# Mutating a minibinder against a MaoC family dehydratase

The target was a MaoC family dehydratase from Alphaproteobacteria. Its binding site was a largely helical, hydrophobic surface, bordered by strands, loops and charged side chains.

Target sequence: MGKYYEELEPGQIYKHQVTRTVTDVDNLMFTALSHNDQPLHLDEEFGKKSIYGSRVVSSLYTLAFTNGVAVRTLTLGTLIGNLGYEQIRFPNPVRIGDTLRSESEVIEVRPSKKYPNAGVVTMEHRGYNQRDEVVCIARQVGLMSKRPAEAE

Starting binder, a helical protein of 89 residues: SEYEEMLARIRKKVRKFADEIYDKLKDVKSYQEASEIAFEELFKFFKENPEILEAMGGDVNDDEFIFDFVAAGVTIIMMVWQNEQEKNH

Structure prediction before any mutation:
């Protein structure tokens, strides 16, 4: 179960336990899932000629991992709506064989006038590779459920 | 090669799933309902295609592995769905 609005305060940092070494199949599957057929992600000969010197993993996969590993801890069953992302950046590329980890920081919380049983929470998800280089920064703005009333 | 043929088969299955899920979600208006459907369908997709899980280094009996990968996939599905909702508004 994720966190309720009342449990989230600016400055909290959650270091998610799941790590993942990116496989060829991971990248291929997410390019297919998102309809992203860019040769930079799929064709090693094209990648070798690029500024990166190899294929690079789709940034959508990198975002998917960075955000997805936070679900079980932060948002599972408590995120009512994703109000969007204020910022998504990919400072460093990810390559097949890189090992990713993620952490999330609560940036801002505010009550919702429109939804009295929820609040608005901004969370910054940060993805890192095995060299501690930042590969993703995503500020997700979520409508987060408040605690349900306790049954008597 | 056999490996390349395997990758091609996996891509084809995932592309078909993607087309089907986006069509299924096109008239769903609730974020919670759309995300629940996406999660259920993608989890089912992996359970029905153990060869894909195996190629990813996973196992059809490892529900925690499947959960984390499904959560990643649902992130993408929901971003596509929300973008389509904005176009159709």
């Amino acid at each position: 179960m994720g966190k309720y609005y009342e449990e989230l305060e600016p400055g909290q940092i959650y270091k998610h336990q799941v790590t993942r070494t990116v496989t060829d199949v991971d990248n291929l599957m997410f390019t297919a899932l998102s309809h992203n057929d860019q040769p930079l992600h799929l064709d090693e000969e094209f990648g070798k000629k690029s500024i990166y010197g190899s294929r690079v993993v789709s940034s959508l996969y990198t975002l998917a991992f960075t955000n997805g590993v936070a679900v079980r801890t932060l948002t599972l069953g408590t995120l009512i709506g994703n109000l969007g992302y204020e910022q998504i950046r990919f400072p460093n590329p990810v390559r097949i064989g890189d090992t990713l980890r993620s952490e999330s920081e609560v940036i801002e919380v505010r009550p919702s006038k429109k939804y009295p049983n929820a609040g608005v929470v901004t969370m910054e998800h940060r993805g890192y590779n095995q060299r501690d280089e930042v590969v993703c920064i995503a500020r997700q703005v979520g409508l987060m459920s408040k605690r349900p009333a306790e049954a008597e | 090669s056999e490996y390349e043929e395997m990758l091609a088969r996996i891509r084809k299955k995932v592309r078909k799933f993607a087309d089907e899920i986006y069509d299924k979600l096109k008239d769903v208006k609730s974020y919670q309902e759309a995300s629940e459907i996406a999660f259920e369908e993608l989890f089912k997709f992996f359970k029905e295609n153990p060869e894909i899980l195996e190629a990813m280094g996973g196992d059809v009996n490892d529900d925690e592995f499947i959960f984390d990968f499904v959560a990643a996939g649902v992130t993408i599905i929901m971003m596509v769905w929300q973008n389509e909702q904005e176009k159709n508004h």

The binder's first helix lay along target Val25, Leu28, Met29 and Leu33, while its fourth crossed target Phe30 and Ala64 and reached Arg72. All structures and changes in binding described here were predicted, not measured. Each variant was made from the best design so far, the incumbent, and compared with it.

## Variant 1: Phe69Gln and Ala72Gln

With Phe69Gln and Ala72Gln, the modelled complex seemed about as tightly bound, and the starting design stayed the incumbent. In helix 4, Phe69 had rested against target Asp26, Met29, Phe30 and Tyr61, whereas Gln69 only grazed the surface. Gln72 kept alanine's contacts with target Phe30 and Ala64 and extended to target Phe65 and Gly68. The gain may have offset the loss.

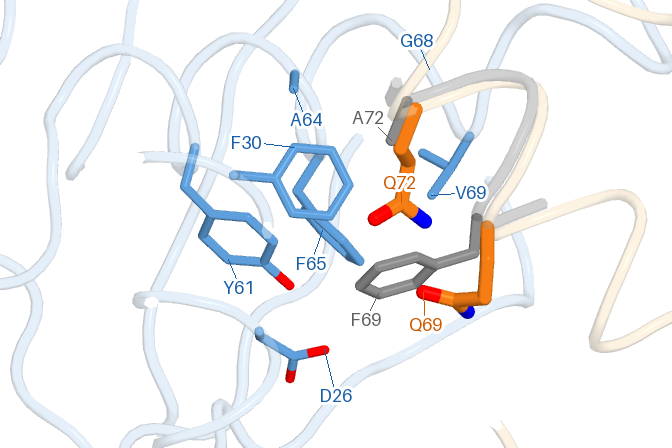
Ala72Gln and Phe69Gln near target Asp26, Phe30 and Ala64, with old side chains gray, new ones orange and target residues blue. Each close-up shows one of several predicted models, with close polar atoms joined by dashes; only those that persist from model to model count as bonds in the text.

## Variant 2: Phe65Trp, Phe67Pro and Ala72Leu

Phe65Trp, Phe67Pro and Ala72Leu were predicted to impair binding and were discarded. Leu72 added a contact with target Phe65, but Trp65 left target Arg20, and Pro67 gave up the phenyl ring's packing against target Arg72 and Leu76. Proline also lacks a backbone amide hydrogen, so it may have unsettled helix 4.

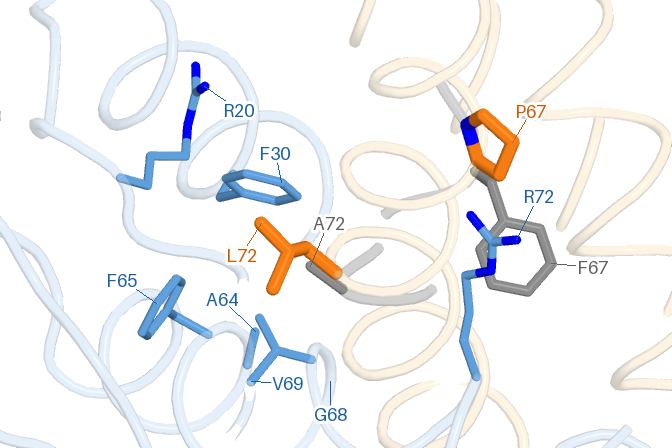
Ala72Leu and Phe67Pro with target Phe30, Ala64, Phe65 and Arg72.

## Variant 3: Leu7Trp and Phe46Trp

In the Leu7Trp and Phe46Trp variant, predicted recognition of the target was poorer. Trp7 in helix 1 touched target Val25 as well as Leu28, and Trp46 in helix 2 stayed against target Met29. However, binder Ile10 lost target Val25, and binder Phe69 lost target Met29 and Tyr61. The bulky indoles perhaps displaced their neighbours.

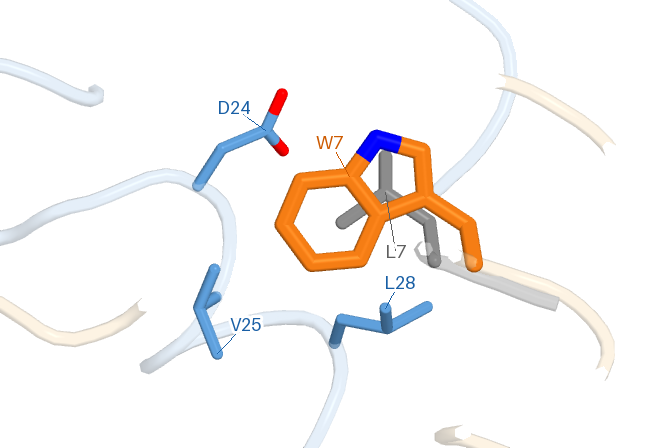
Leu7Trp beside target Asp24, Val25 and Leu28.

## Variant 4: Arg15Ala and Gly73Leu

With Arg15Ala and Gly73Leu, the modelled complex seemed more loosely bound. Arg15 in helix 1 had formed a salt bridge with target Asp37, hydrogen-bonded to the backbone of target Ala32 and leaned on target His35. Alanine did none of this. Leu73 in helix 4 filled space against target Met29, Phe30 and Leu33, but this apparently did not compensate, or itself crowded the interface.

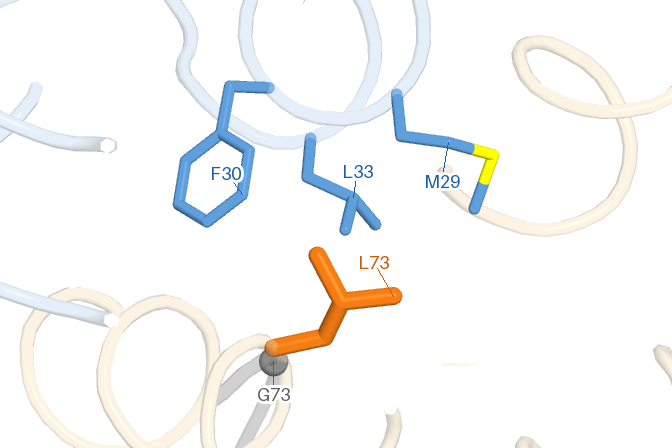
Gly73Leu facing target Met29, Phe30 and Leu33.

## Variant 5: Arg11Glu and Thr75Ile

Arg11Glu and Thr75Ile were predicted to improve binding, and this variant became the incumbent. Glu11 in helix 1 still touched target Leu28 but lacked arginine's hydrogen bonds and its salt bridge to target Asp37. Ile75 in helix 4 stayed against target Ala64 and Asn67, without threonine's hydrogen bond to the latter. Burying a hydrophobic side chain there may have been worth more than the polar bonds, although neither mutation was tested alone.

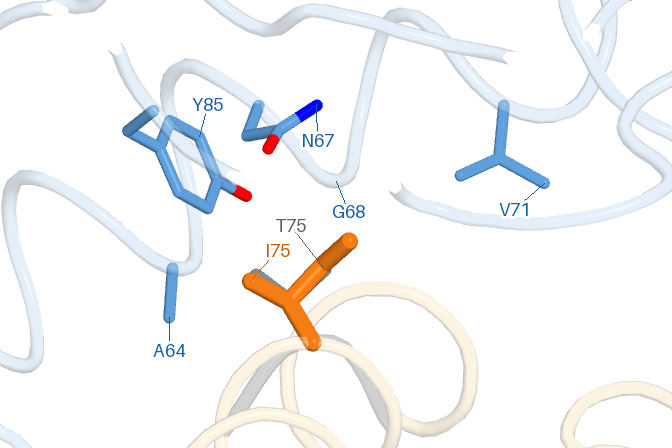
Thr75Ile among target Ala64, Asn67, Gly68 and Val71.

## Variant 6: Ala72Gln and Val80Ile

In the Ala72Gln and Val80Ile variant, predicted recognition was intact but no better, so neither mutation was kept. Gln72 again reached target Phe65 and Gly68, and Ile80, further along helix 4, settled against target Ser34, which valine had only brushed. The added contacts brought no evident advantage.

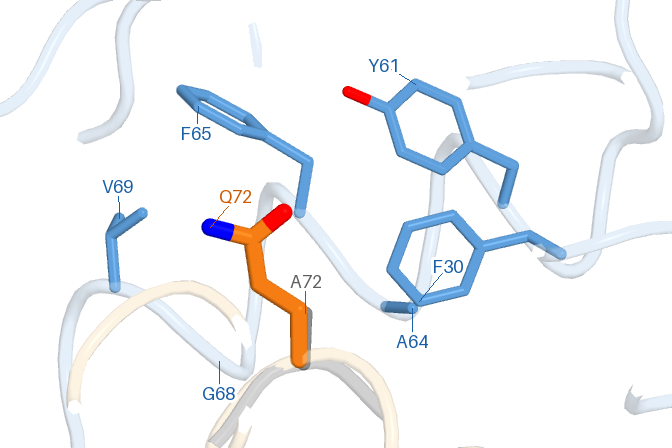
Ala72Gln near target Phe30, Ala64, Phe65 and Gly68.

## Variant 7: Tyr22Phe and Ala55Val

With Tyr22Phe and Ala55Val, the computed complex seemed about as tightly bound, and the incumbent stood. Phe22 in helix 1 stayed beside target His35 but had no hydroxyl to bond to the backbone of target Leu33. Val55 in helix 3 met target Val25, as alanine had. The hydrogen bond therefore looked dispensable, at least in this pairing.

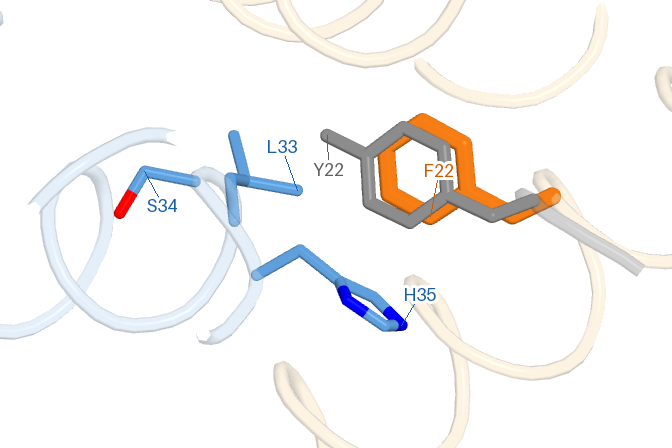
Tyr22Phe next to target Leu33, Ser34 and His35.

## Variant 8: Ile10Leu and Gln32Arg

Ile10Leu and Gln32Arg made little difference to predicted binding and were not adopted. In helix 1, position 10 exchanged target Val25 for Met29, one hydrophobic partner for another. In helix 2, Gln32 had lain against target Ile80, whereas Arg32 merely skimmed that edge of the site.

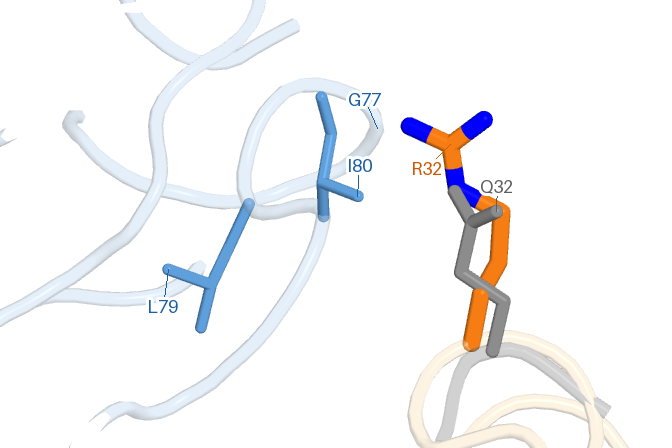
Gln32Arg near target Gly77, Leu79 and Ile80.

## Variant 9: Leu7Glu and Gln82Thr

In the Leu7Glu and Gln82Thr variant, recognition was predicted to be poorer. Glu7 still touched target Leu28 but brought a negative charge close to target Asp24. Near the end of helix 4, the shorter Thr82 lost glutamine's hydrogen bond to the backbone of target Asn82. Repulsion, the missing bond or both could have been responsible.

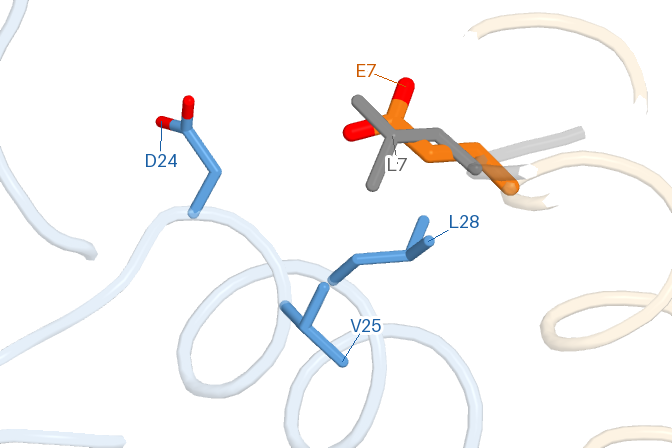
Leu7Glu beside target Asp24, Val25 and Leu28.

## Variant 10: Tyr3Phe and Val14Leu

With Tyr3Phe and Val14Leu, both in helix 1, the modelled complex seemed looser. Phe3 touched target Asp24 but could not hydrogen-bond to it as tyrosine had. Val14 had nestled among target Met29, Ala32 and Leu33, whereas Leu14 met target Leu28 and Met29, suggesting that the longer side chain fitted this spot less well.

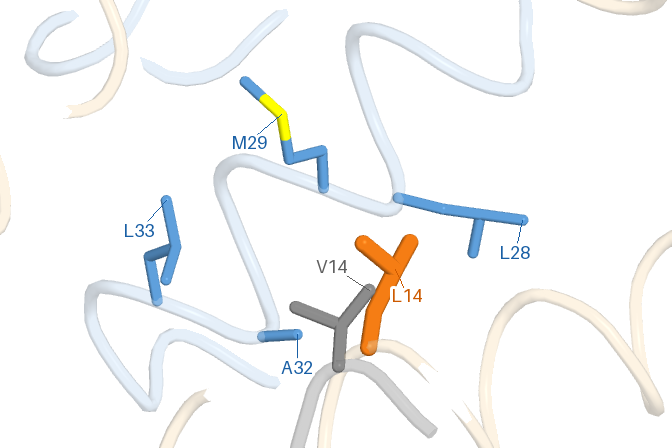
Val14Leu with target Leu28, Met29, Ala32 and Leu33.

## Variant 11: Phe67Tyr, Ile75Val and Asn83Thr

Phe67Tyr, Ile75Val and Asn83Thr, all in helix 4, weakened predicted binding. Tyr67 kept target Leu76 but lost target Arg72. Val75 retained target Ala64 and Asn67, with less hydrophobic surface to offer than isoleucine. Position 83 had no lasting partner before or after, making the other mutations the likelier causes.

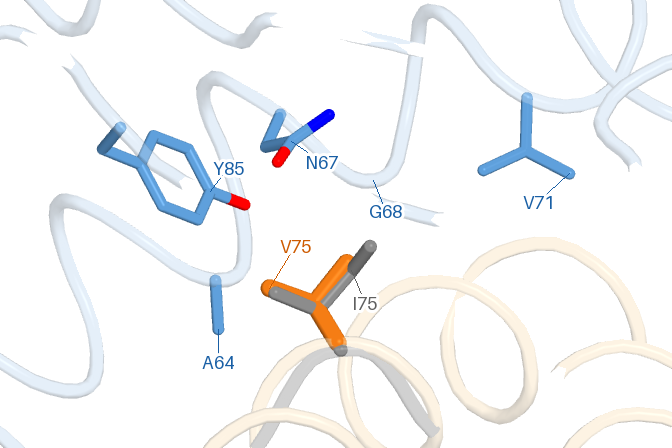
Ile75Val among target Ala64, Asn67, Gly68 and Val71.

## Variant 12: Asp19Ala, Phe65Trp and Phe67His

In the Asp19Ala, Phe65Trp and Phe67His variant, computed recognition was poorer. Ala19 in helix 1 gave up a glancing contact with target His35, and Trp65 this time remained against target Arg20. His67 hardly reached target Arg72 and Leu76, so its smaller, more polar ring was plausibly a poor substitute for phenylalanine.

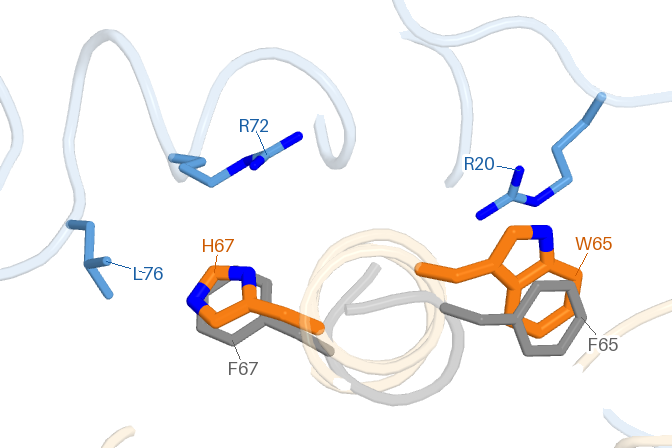
Phe67His and Phe65Trp with target Arg20, Arg72 and Leu76.

## Variant 13: Tyr3Lys and Ile76His

With Tyr3Lys and Ile76His, the modelled complex seemed far more loosely bound. Lys3 replaced a hydrogen bond to target Asp24 with a salt bridge. Ile76 in helix 4 had sat among target Phe30, Ser34, Leu60 and Ala64; histidine lost Ala64 but touched target Leu33 and bonded to the Phe30 backbone. Removing a polar ring from water is costly, and burying one in this mostly hydrophobic pocket may have outweighed the new bonds.

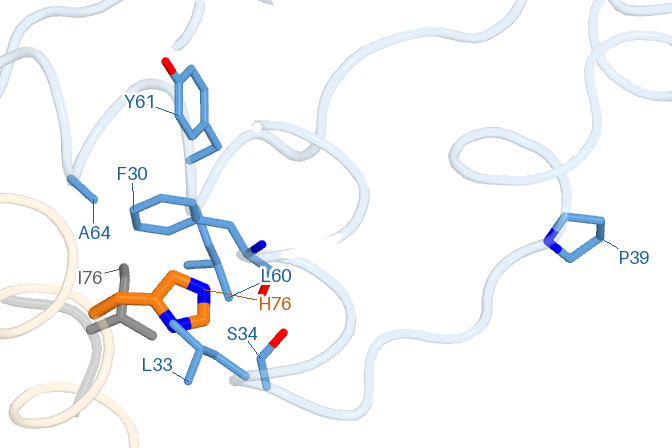
Ile76His among target Phe30, Leu33, Ser34, Leu60 and Ala64.

## Variant 14: Asp68Tyr and Glu84Thr

Asp68Tyr and Glu84Thr, both in helix 4, left predicted binding about the same and were not kept. Tyr68 traded a salt bridge with target Arg72 for a hydrogen bond and packing, and also reached target Val69. Binder Glu64 formed its own salt bridge to that arginine, possibly compensating. Neither residue at position 84 engaged the target consistently.

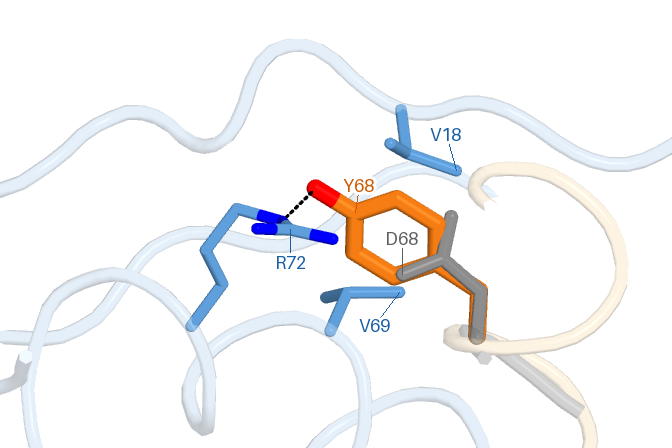
Asp68Tyr near target Val18, Val69 and Arg72.

## Variant 15: Leu7Met and Ala18Leu

In the Leu7Met and Ala18Leu variant, predicted recognition declined. Met7 spread from target Leu28 onto Asp24 and Val25, and Leu18 kept alanine's contact with target Leu33. Nearby, however, binder Phe17 lost target Leu33 and binder Tyr22 lost target His35, as though the new side chains had nudged helix 1 out of place.

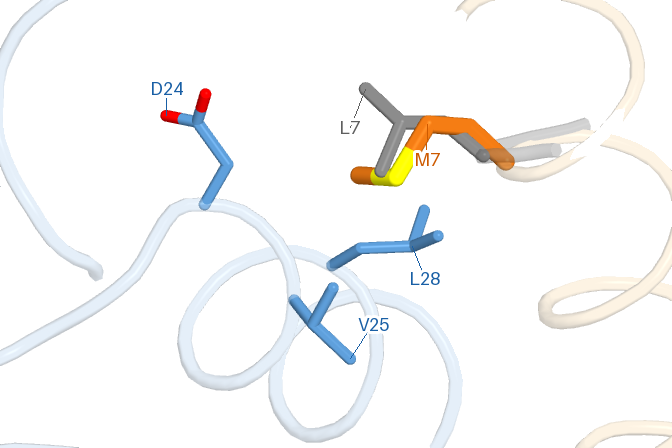
Leu7Met beside target Asp24, Val25 and Leu28.

## Variant 16: Arg15Ser, Phe69Gln and Ala72Gln

With Arg15Ser, Phe69Gln and Ala72Gln, the modelled complex seemed more tightly bound, and this variant became the incumbent. Arg15, by now without its salt bridge, had simply rested on target Ala32, which Ser15 only brushed. Gln69 gave up packing against target Arg20 and Asp26, while Gln72 again added target Phe65 and Gly68.

The same glutamine pair had been neutral in the starting design, so the difference may have come from Ser15 or from the background of Glu11 and Ile75. The contacts alone did not explain it.

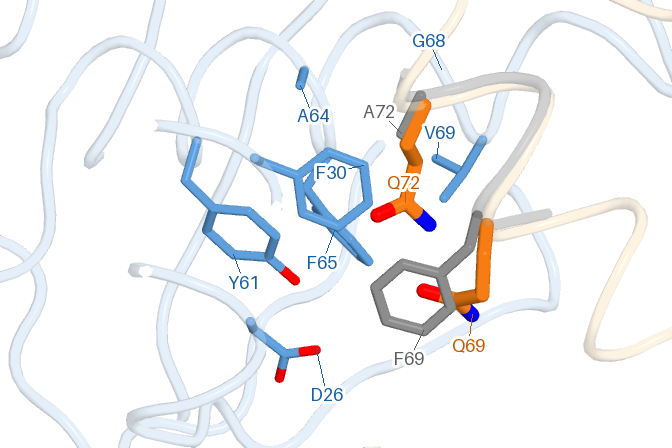
Ala72Gln and Phe69Gln with target Asp26, Phe30, Phe65 and Gly68.

## Variant 17: Phe17Val, Leu42Tyr and Ile75Asn

Phe17Val, Leu42Tyr and Ile75Asn were predicted to impair binding. Val17 in helix 1 no longer reached target Leu33, although Tyr42 in helix 2 moved against it. Ile75 had fitted against target Ala64, Asn67 and Gly68, whereas the polar Asn75 made only faint contacts. This was consistent with a preference for hydrophobic bulk at position 75.

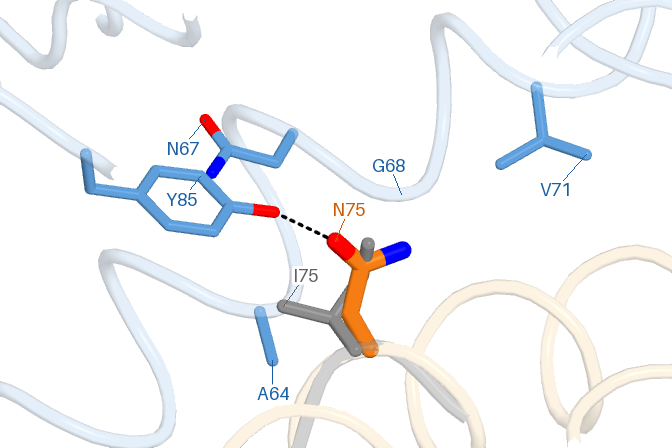
Ile75Asn among target Ala64, Asn67, Gly68 and Tyr85.

## Variant 18: Asp68Lys and Gln69Arg

In the Asp68Lys and Gln69Arg variant, predicted recognition was far poorer. Lys68 lost aspartate's salt bridge to target Arg72, and Arg69 put a positive charge beside target Arg20. The backbones of binder Met56 and Glu64 also lost their hydrogen bonds to these arginines. Repulsion probably disrupted this region, despite new hydrogen bonds from binder Gln72.

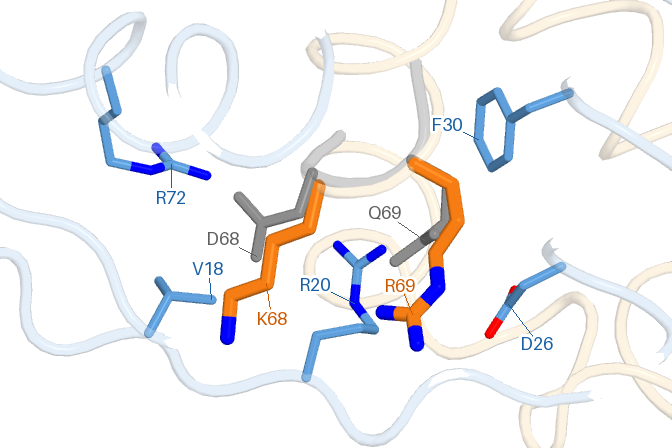
Gln69Arg and Asp68Lys with target Val18, Arg20, Phe30 and Arg72.

## The resulting design

The overall best was variant 16, carrying Arg11Glu, Arg15Ser, Phe69Gln, Ala72Gln and Thr75Ile. It was predicted to bind far better than the starting design, and its interface was modelled with confidence.

Final sequence: SEYEEMLARIEKKVSKFADEIYDKLKDVKSYQEASEIAFEELFKFFKENPEILEAMGGDVNDDEFIFDQVAQGVIIIMMVWQNEQEKNH

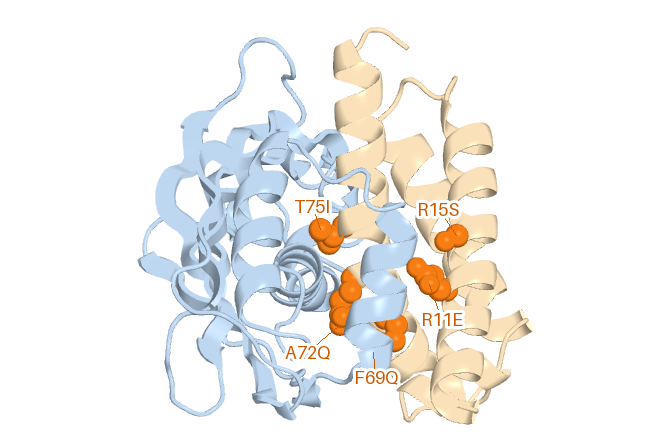
The whole final complex, with the target pale blue, the binder pale orange and side chains that differ from the start as orange spheres.

## What this target wants from a binder

The predictions favored a hydrophobic centre on helix 4, with Ile75 against target Ala64 and Asn67, Ile76 by target Phe30 and Leu60, and Phe67 further along against target Arg72 and Leu76. On helix 1 they favored keeping Leu7, Val14, Phe17 and Ala18 along the target helix bearing Leu28 and Leu33. Glutamines at binder positions 69 and 72 were favored in the company of Glu11, Ser15 and Ile75. At the rim, the best design retained polar links from Tyr3, Asp68 and Gln82 to target Asp24, Arg72 and Asn82, respectively, although tyrosine was tolerated at 68.

Because mutations always came in groups, preferences at single positions remained inferences. Within that limit, the predictions favored avoiding positive charge at binder positions 68 and 69, polar residues at 75 and 76, negative charge at 7, replacement of Phe67, and extra bulk where helix 1 already fitted the target.